# Side-chain changes in a minibinder against a pterin diphosphokinase

A leucine at the very end of the target chain lay at one edge of the binding site, which also took in a neighbouring phenylalanine and the face of a helix. The target was 2-amino-4-hydroxy-6-hydroxymethyldihydropteridine diphosphokinase from a Patescibacteria bacterium, and the binder had 63 residues. All structures and effects were computed, and none was measured experimentally.

Target sequence: MANKVTAYLALGSNIDDRLAFLVKAETMLRTHPEIELLKTSKIYETEPWPRNELPNNHPHEEEGQKWFLNQVVEIKTPLSPQKLADVIAIIEQKIGRIKREHWGAREIDIDILLYGGQIIDTPDLHIPHRHMQDRQFVLVPLVEIAPELKDPLTGRKFSKILEEVKKEDNHKVTPFL

Starting binder: MKKLKLSEDMTDEEIVEEVAKMYMKGDEKLKKKILKIIKKLAEKSPEMRELIATALYRQVLKQ

Predicted structure:
């Protein structure tokens, strides 16, 4: 039996049928033979970034852009970090290509947040995912499903990091489903 | 897509399955109505949220 590693993935969508995109991505992860889906967070709705830099000329509702739906999932996998990234890219392509062929493209982003306790910084792959320690739309769902999880870079619990980020950042992240 | 059809005799699982079906197959107008129902159901309990997630997943598998 190949050794399985616990990893955390962030899913996001901000156009058209965002919930359907997330459910399709989750389904493809759940049915992949080398991925075991262990936990899923609630789905959260989050304010588009950087909305505060644009004075009223890009309201997401008027431009057809919607707020993000974000979710974090916990998986186990024998796939290496690069092979996991390759699988994710295929999933993203299939979800986007399917929508473009019928109803116009639907955007899905799937990011590897953490891969065990590994720290990877190559041109193609950055784990822990860059900037996750500053992003409530990642930290809120991550802490929901893994409250004791520690950042391999600092040894600090993500729950503590989230408390600190909330003091500095009022970016809206609210339960959606 | 058609209007959502629910009856008082349906179990929670039956309601959730029908709602998930109509969400995934409905047009945008129906999806907006169904989403409101889905969110109210999910607020009832963690168990209901899990039923909804499972039902949505099953609808995708049928495609």
């Amino acid at each position: 039996m190949a050794n399985k590693v616990t990893a955390y993935l962030a899913l996001g969508s901000n156009i058209d049928d965002r919930l359907a995109f997330l459910v399709k991505a989750e389904t493809m992860l759940r049915t992949h033979p080398e991925i075991e889906l262990l936990k899923t967070s609630k789905i959260y709705e989050t304010e588009p970034w950087p909305r505060n830099e644009l004075p009223n000329n890009h309201p997401h509702e008027e431009e057809g852009q919607k707020w993000f739906l974000n979710q974090v999932v916990e998986i186990k996998t024998p796939l290496s970090p690069q092979k996991l990234a390759d699988v994710i890219a295929i999933i993203e392509q299939k979800i986007g290509r399917i929508k473009r062929e019928h109803w116009g493209a639907r955007e899905i982003d799937i990011d590897i947040l953490l891969y065990g306790g590994q720290i990877i910084d190559t041109p193609d792959l950055h784990i822990p995912h860059r900037h996750m320690q500053d992003r409530q739309f990642v930290l809120v769902p991550l802490v929901e499903i893994a409250p004791e999880l520690k950042d391999p870079l600092t040894g600090r619990k993500f729950s503590k990091i989230l408390e600190e980020v909330k003091k500095e950042d009022n970016h809206k992240v609210t339960p959606f489903l | 897509m058609k209007k959502l059809k629910l009856s008082e005799d349906m179990t929670d699982e039956e309601i959730v399955e029908e709602v998930a079906k109509m969400y995934m197959k409905g047009d945008e107008k129906l999806k907006k109505k169904i989403l409101k129902i889905i969110k109210k159901l999910a607020e009832k309990s963690p168990e209901m949220r899990e039923l909804i997630a499972t039902a949505l997943y099953r609808q995708v598998l049928k495609q």

Each variant was built on the reference, meaning the best design up to that point, and compared with it. Mutations always refer to the binder.

## 1. L56I + Q63Y

L56, in the binder's third helix, rested against target V23, while the terminal Q63 grazed target K24. The pair gave what was likely a much poorer binder than the reference. The variant could not be placed reliably on the target, and neither mutation could be singled out as the cause.

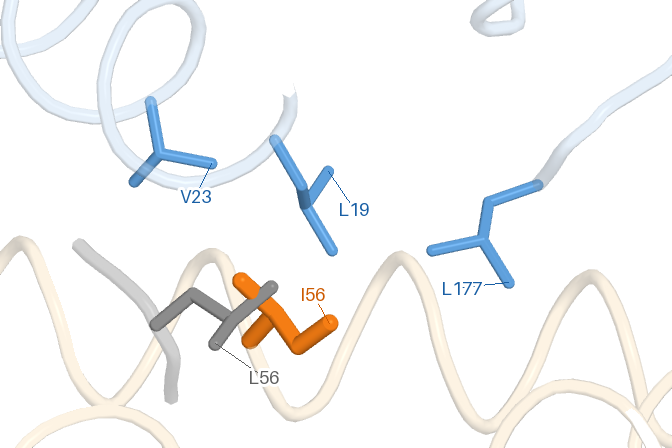
L56I near target L19, V23 and L177, with the old side chain gray, the new one orange and target residues blue. Each close-up shows one of several predicted models, with close polar atoms joined by dashes; the text follows the consensus of the predictions, so the two can differ.

## 2. R49K

R49, also in the third helix, lay against target K42 and L177. With lysine there, binding was predicted to be far looser. No dependable bound structure emerged, suggesting that positive charge alone did not satisfy this position.

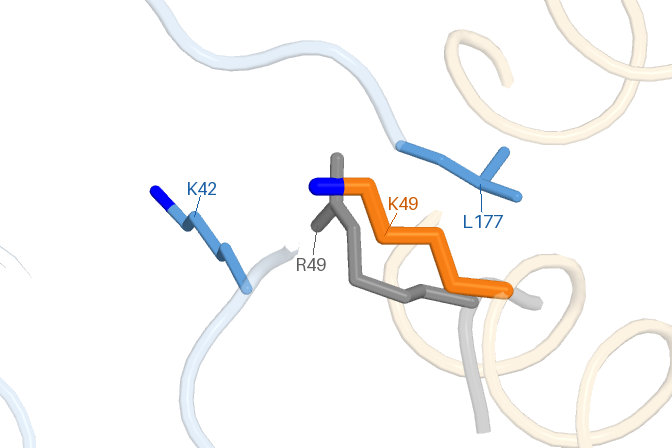
R49K with target K42 and L177.

## 3. Y57N

Y57, in the third helix, covered target T27 and R30. The mutation boosted predicted affinity and was carried forward. N57 gave up the R30 contact but hydrogen-bonded to target E26 and T27. A short amide, able to both donate and accept hydrogen bonds, probably suited this polar patch better than a bulky ring.

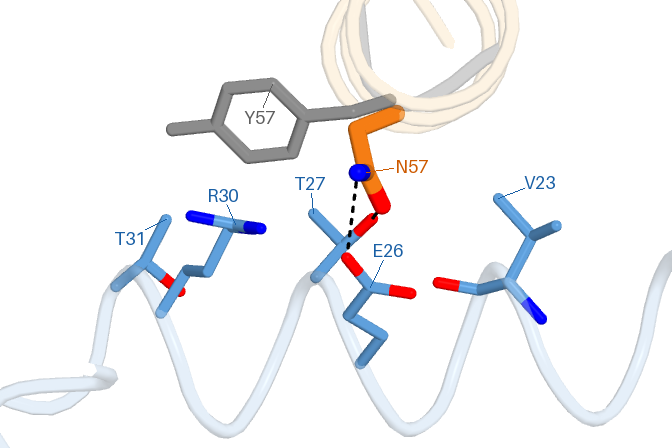
Y57N with target E26, T27 and R30.

## 4. N57Y + V60E

N57 held the hydrogen bonds to target E26 and T27, and V60, a turn further along, sat against target V23, K24 and T27. This variant was likely a far poorer binder. Y57 returned to T27 and R30 without those bonds, E60 kept the valine's neighbours, and binder M24 lost touch with target A20. The reversion presumably cost something, but this variant could not apportion the loss.

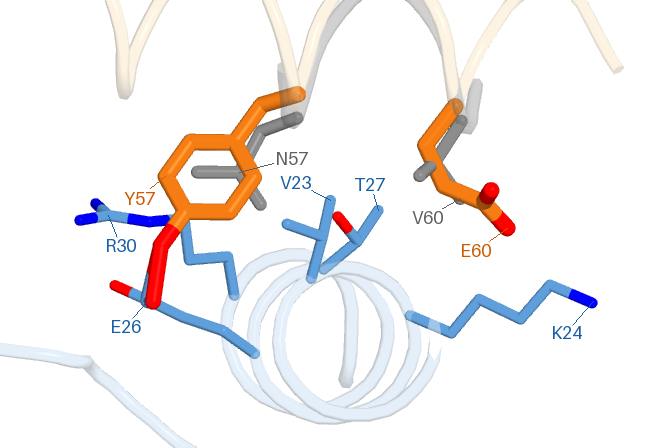
N57Y + V60E with target V23, K24, E26, T27 and R30.

## 5. L35V

L35, in the second helix, leaned on target F176. The modelled complex was looser with valine. V35 still reached F176, but binder Y23 no longer nestled against target D17, and binder M24 left target A20. The shorter side chain may have altered how the first helix settled on the target.

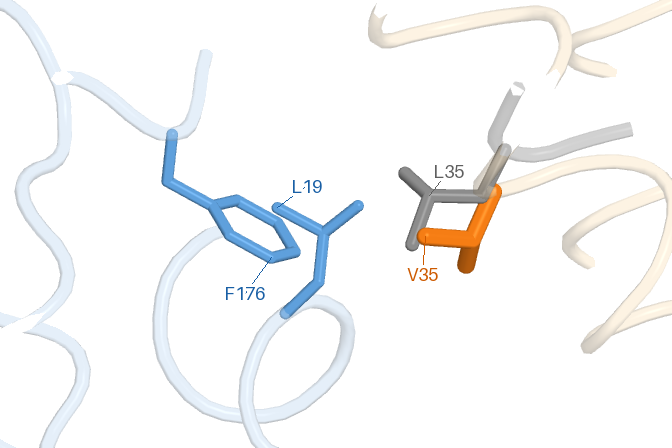
L35V with target L19 and F176.

## 6. V60E

V60, which touched target V23, K24 and T27, was here changed alone. The mutation severely compromised predicted affinity. E60 kept K24 and T27 but lost V23, and binder M24 again parted from target A20. No salt bridge to K24 appeared, so the carboxylate probably sat uncompensated in a spot suited to nonpolar packing. This mutation could explain much of the loss in variant 4.

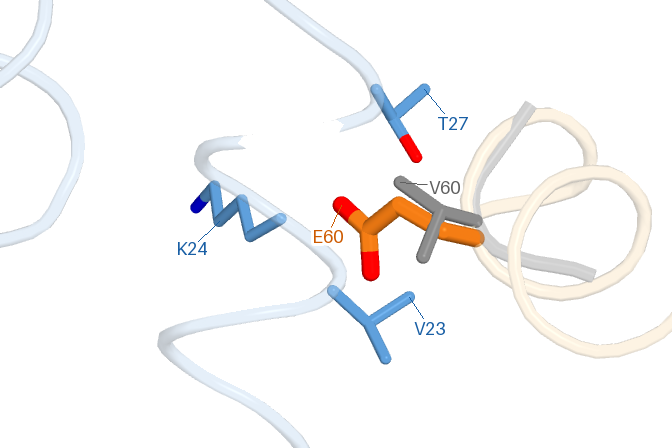
V60E with target V23, K24 and T27.

## 7. K39L

K39, in the second helix, ran alongside target F176. Leucine there was expected to make a much poorer binder. The complex was too uncertain for its contacts to be read, but an aromatic neighbour was evidently no guarantee that a more hydrophobic residue would fit.

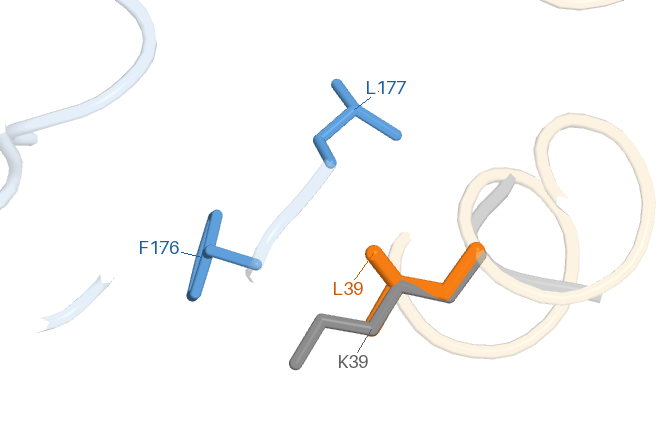
K39L laid onto the earlier design's pose, with target F176 and L177.

## 8. R49H

In the current reference, R49 touched only target K42. With histidine, binding was predicted to be tighter, and this variant became the reference. H49 lay against target L177 and hydrogen-bonded to its backbone. The compact ring probably offered a well-placed polar group and a flat packing surface, which the flexible lysine of variant 2 would have lacked.

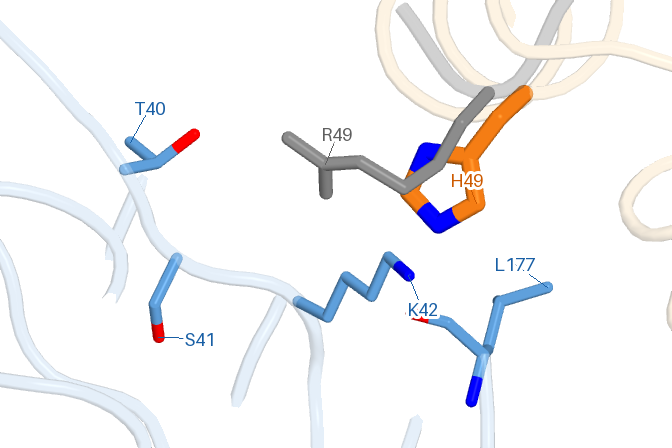
R49H with target K42 and L177.

## 9. I37V

I37, in the second helix, had no persistent partner on the target. The mutation spared predicted affinity, and the reference stood. V37 also stayed clear of the target, so the missing methyl group apparently mattered little.

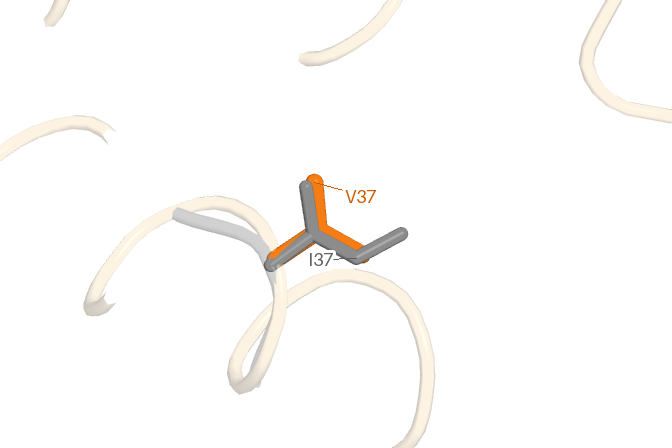
I37V, with no target residue close enough to be drawn.

## 10. L61Y

L61, near the end of the third helix, rested on target T27. Tyrosine there likely made a far poorer binder. Y61 met target T31 instead of T27, suggesting that the ring was too large for the leucine's place.

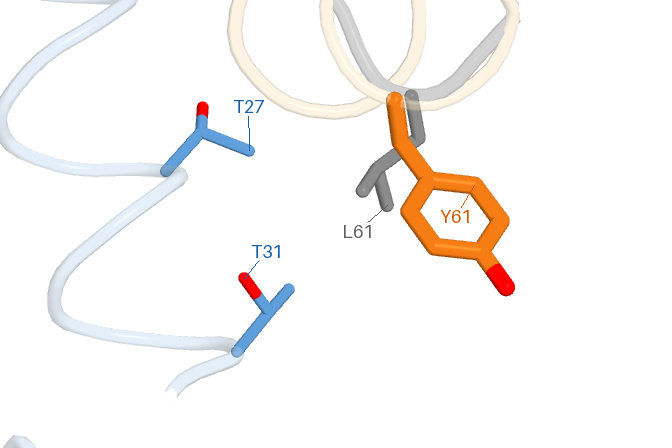
L61Y with target T27 and T31.

## 11. Y23V

Y23, in the first helix, hydrogen-bonded to target D17 and lay against both D17 and L19. Binding was computed to be far looser with valine. No trustworthy arrangement of the complex was found. Valine has neither the hydroxyl nor the reach of tyrosine, and losing both probably removed an anchor.

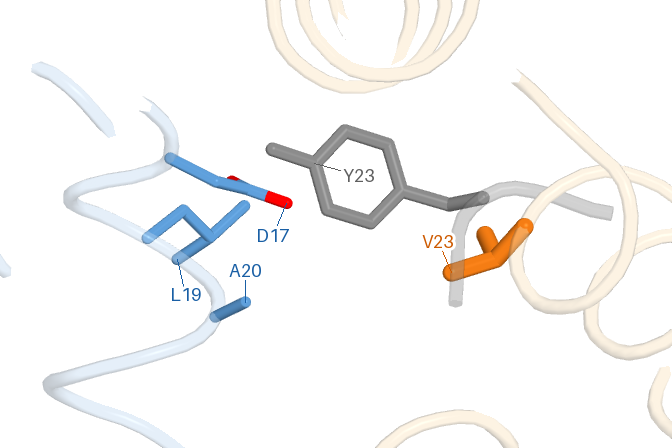
Y23V laid onto the earlier design's pose, with target D17, L19 and A20.

## 12. I52T

I52, in the third helix, made no lasting contact with the target. The mutation greatly compromised predicted affinity. T52 only brushed target L177, which did not explain the loss. The isoleucine may have supported the binder's own core, where a smaller, polar residue would fit poorly.

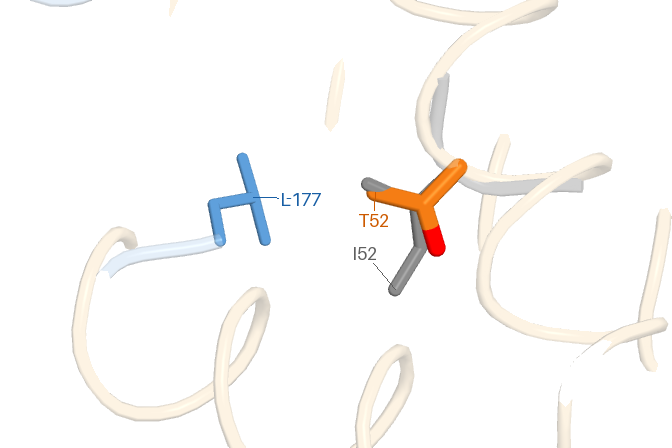
I52T with target L177.

## 13. V19A

V19, in the first helix, did not engage the target. The alanine variant was likely on par with the reference and was not retained. A19 made no contact either, and the lost bulk appeared dispensable.

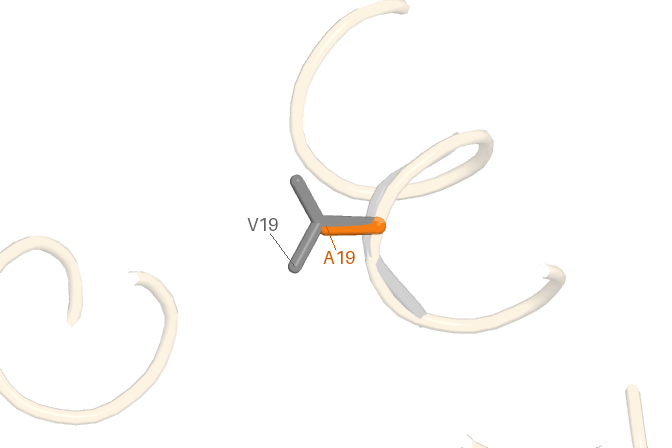
V19A, with no target residue close enough to be drawn.

## 14. V19A + A53M

Neither V19 nor A53, in the third helix, was in regular contact with the target. The pair was predicted to bind more tightly, and both mutations were carried forward. M53 reached target L177, while binder N57 gained packing against target E26 and a hydrogen bond to the T27 backbone. Because V19A alone had been neutral, the gain probably came from methionine filling nonpolar space that alanine had left empty.

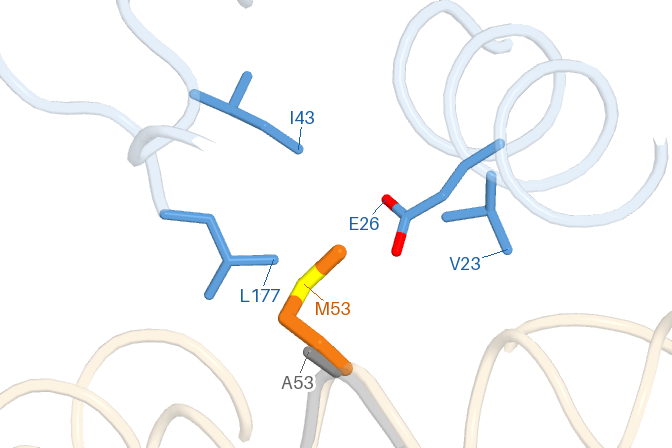
A53M with target V23, E26, I43 and L177.

## 15. K39N

K39 still lay along target F176. The mutation compromised predicted affinity. N39 traded that packing for a hydrogen bond to the F176 backbone, and binder M53 picked up target I43, but these gains did not compensate. Together with K39L, this suggested that the position favored lysine's long, flexible chain, its charge, or both.

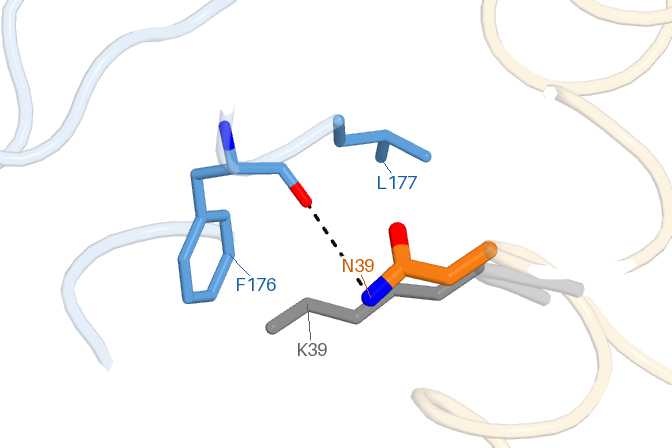
K39N with target F176 and L177.

## 16. L56Q + N57Q

L56 contacted target V23, and N57 was hydrogen-bonded to target E26 and T27. The double glutamine variant was likely a much poorer binder. Its position on the target could not be established. A polar group facing V23 and an overlong amide at 57 were both plausible causes, but they were not separated.

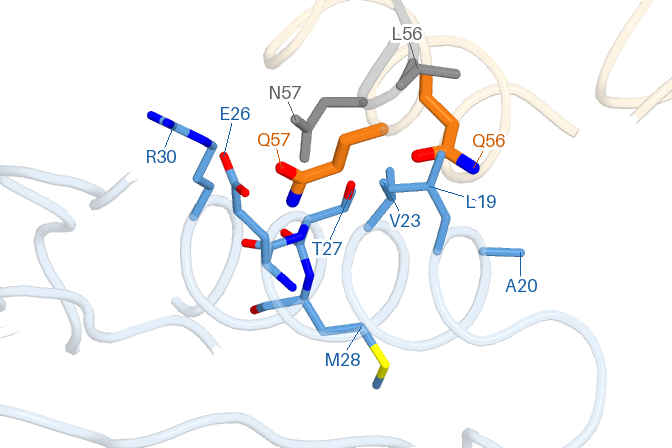
L56Q + N57Q laid onto the earlier design's pose, with target V23, E26 and T27.

## 17. E14Q

E14, in the first helix, lay outside the interface. Predicted binding with glutamine was indistinguishable from that of the reference, which was kept. Q14 also stayed away from the target, so this charge probably contributed little.

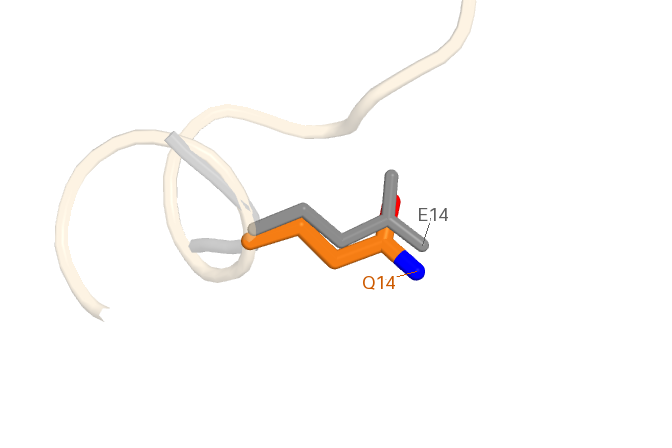
E14Q, with no target residue close enough to be drawn.

## 18. L35I + L61N

L35 touched target F176, and L61 touched target T27. Together the mutations compromised predicted affinity. I35 remained against F176, whereas N61 only skimmed T27 and T31. Weaker packing at 61 was a plausible cause, although branching close to the backbone at 35, as in L35V, may also have contributed.

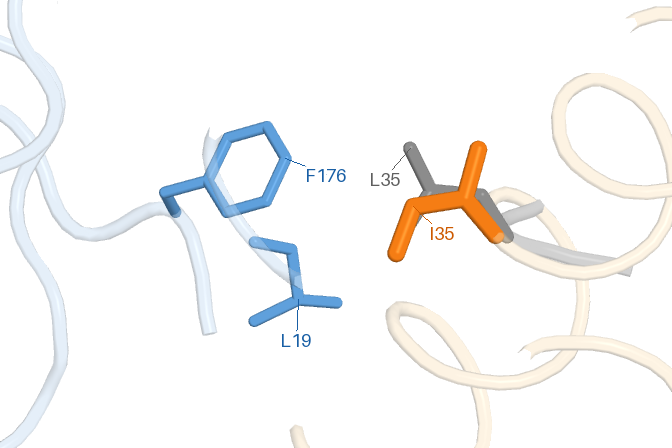
L35I with target L19 and F176.

## Final design

The best design was variant 14, which carried V19A + R49H + A53M + Y57N relative to the start. It was predicted to bind far better than the starting design, and its interface was modelled with confidence.

Final binder: MKKLKLSEDMTDEEIVEEAAKMYMKGDEKLKKKILKIIKKLAEKSPEMHELIMTALNRQVLKQ

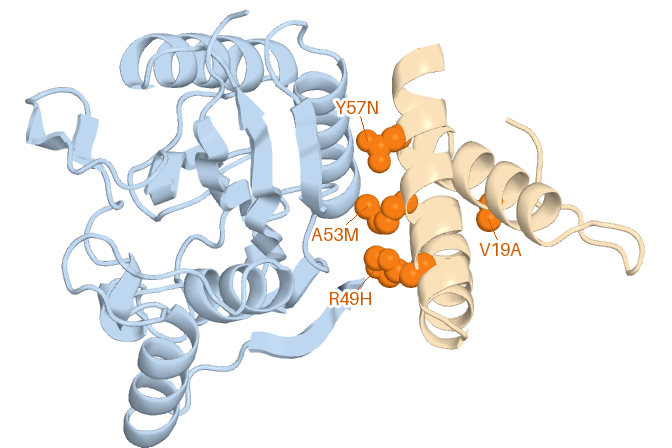
The whole final complex, with the target pale blue, the binder pale orange and side chains that differ from the start shown as orange spheres.

## What the predictions favored

At the target's C-terminus, the predictions favored a histidine at binder position 49 to bond with the L177 backbone, and a methionine at 53 to meet the same residue. Target F176 was best served by binder L35 and K39. Along the target helix, they favored a short amide at 57 for E26 and T27, with nonpolar L56, V60 and L61 against V23, K24 and T27. The evidence for L56 came only from paired mutations. Target D17 and L19 called for binder Y23, with its ring and hydroxyl.

Binder M24, K31 and I38 contacted target A20, D17 and L177, respectively, but were never varied. Positions 14, 19 and 37 tolerated the modest changes tried.

The predictions argued against valine at 23 or 35, leucine or asparagine at 39, lysine at 49, an acid at 60 and a large ring at 61. They also argued against threonine at 52, even though the original isoleucine had no lasting contact with the target.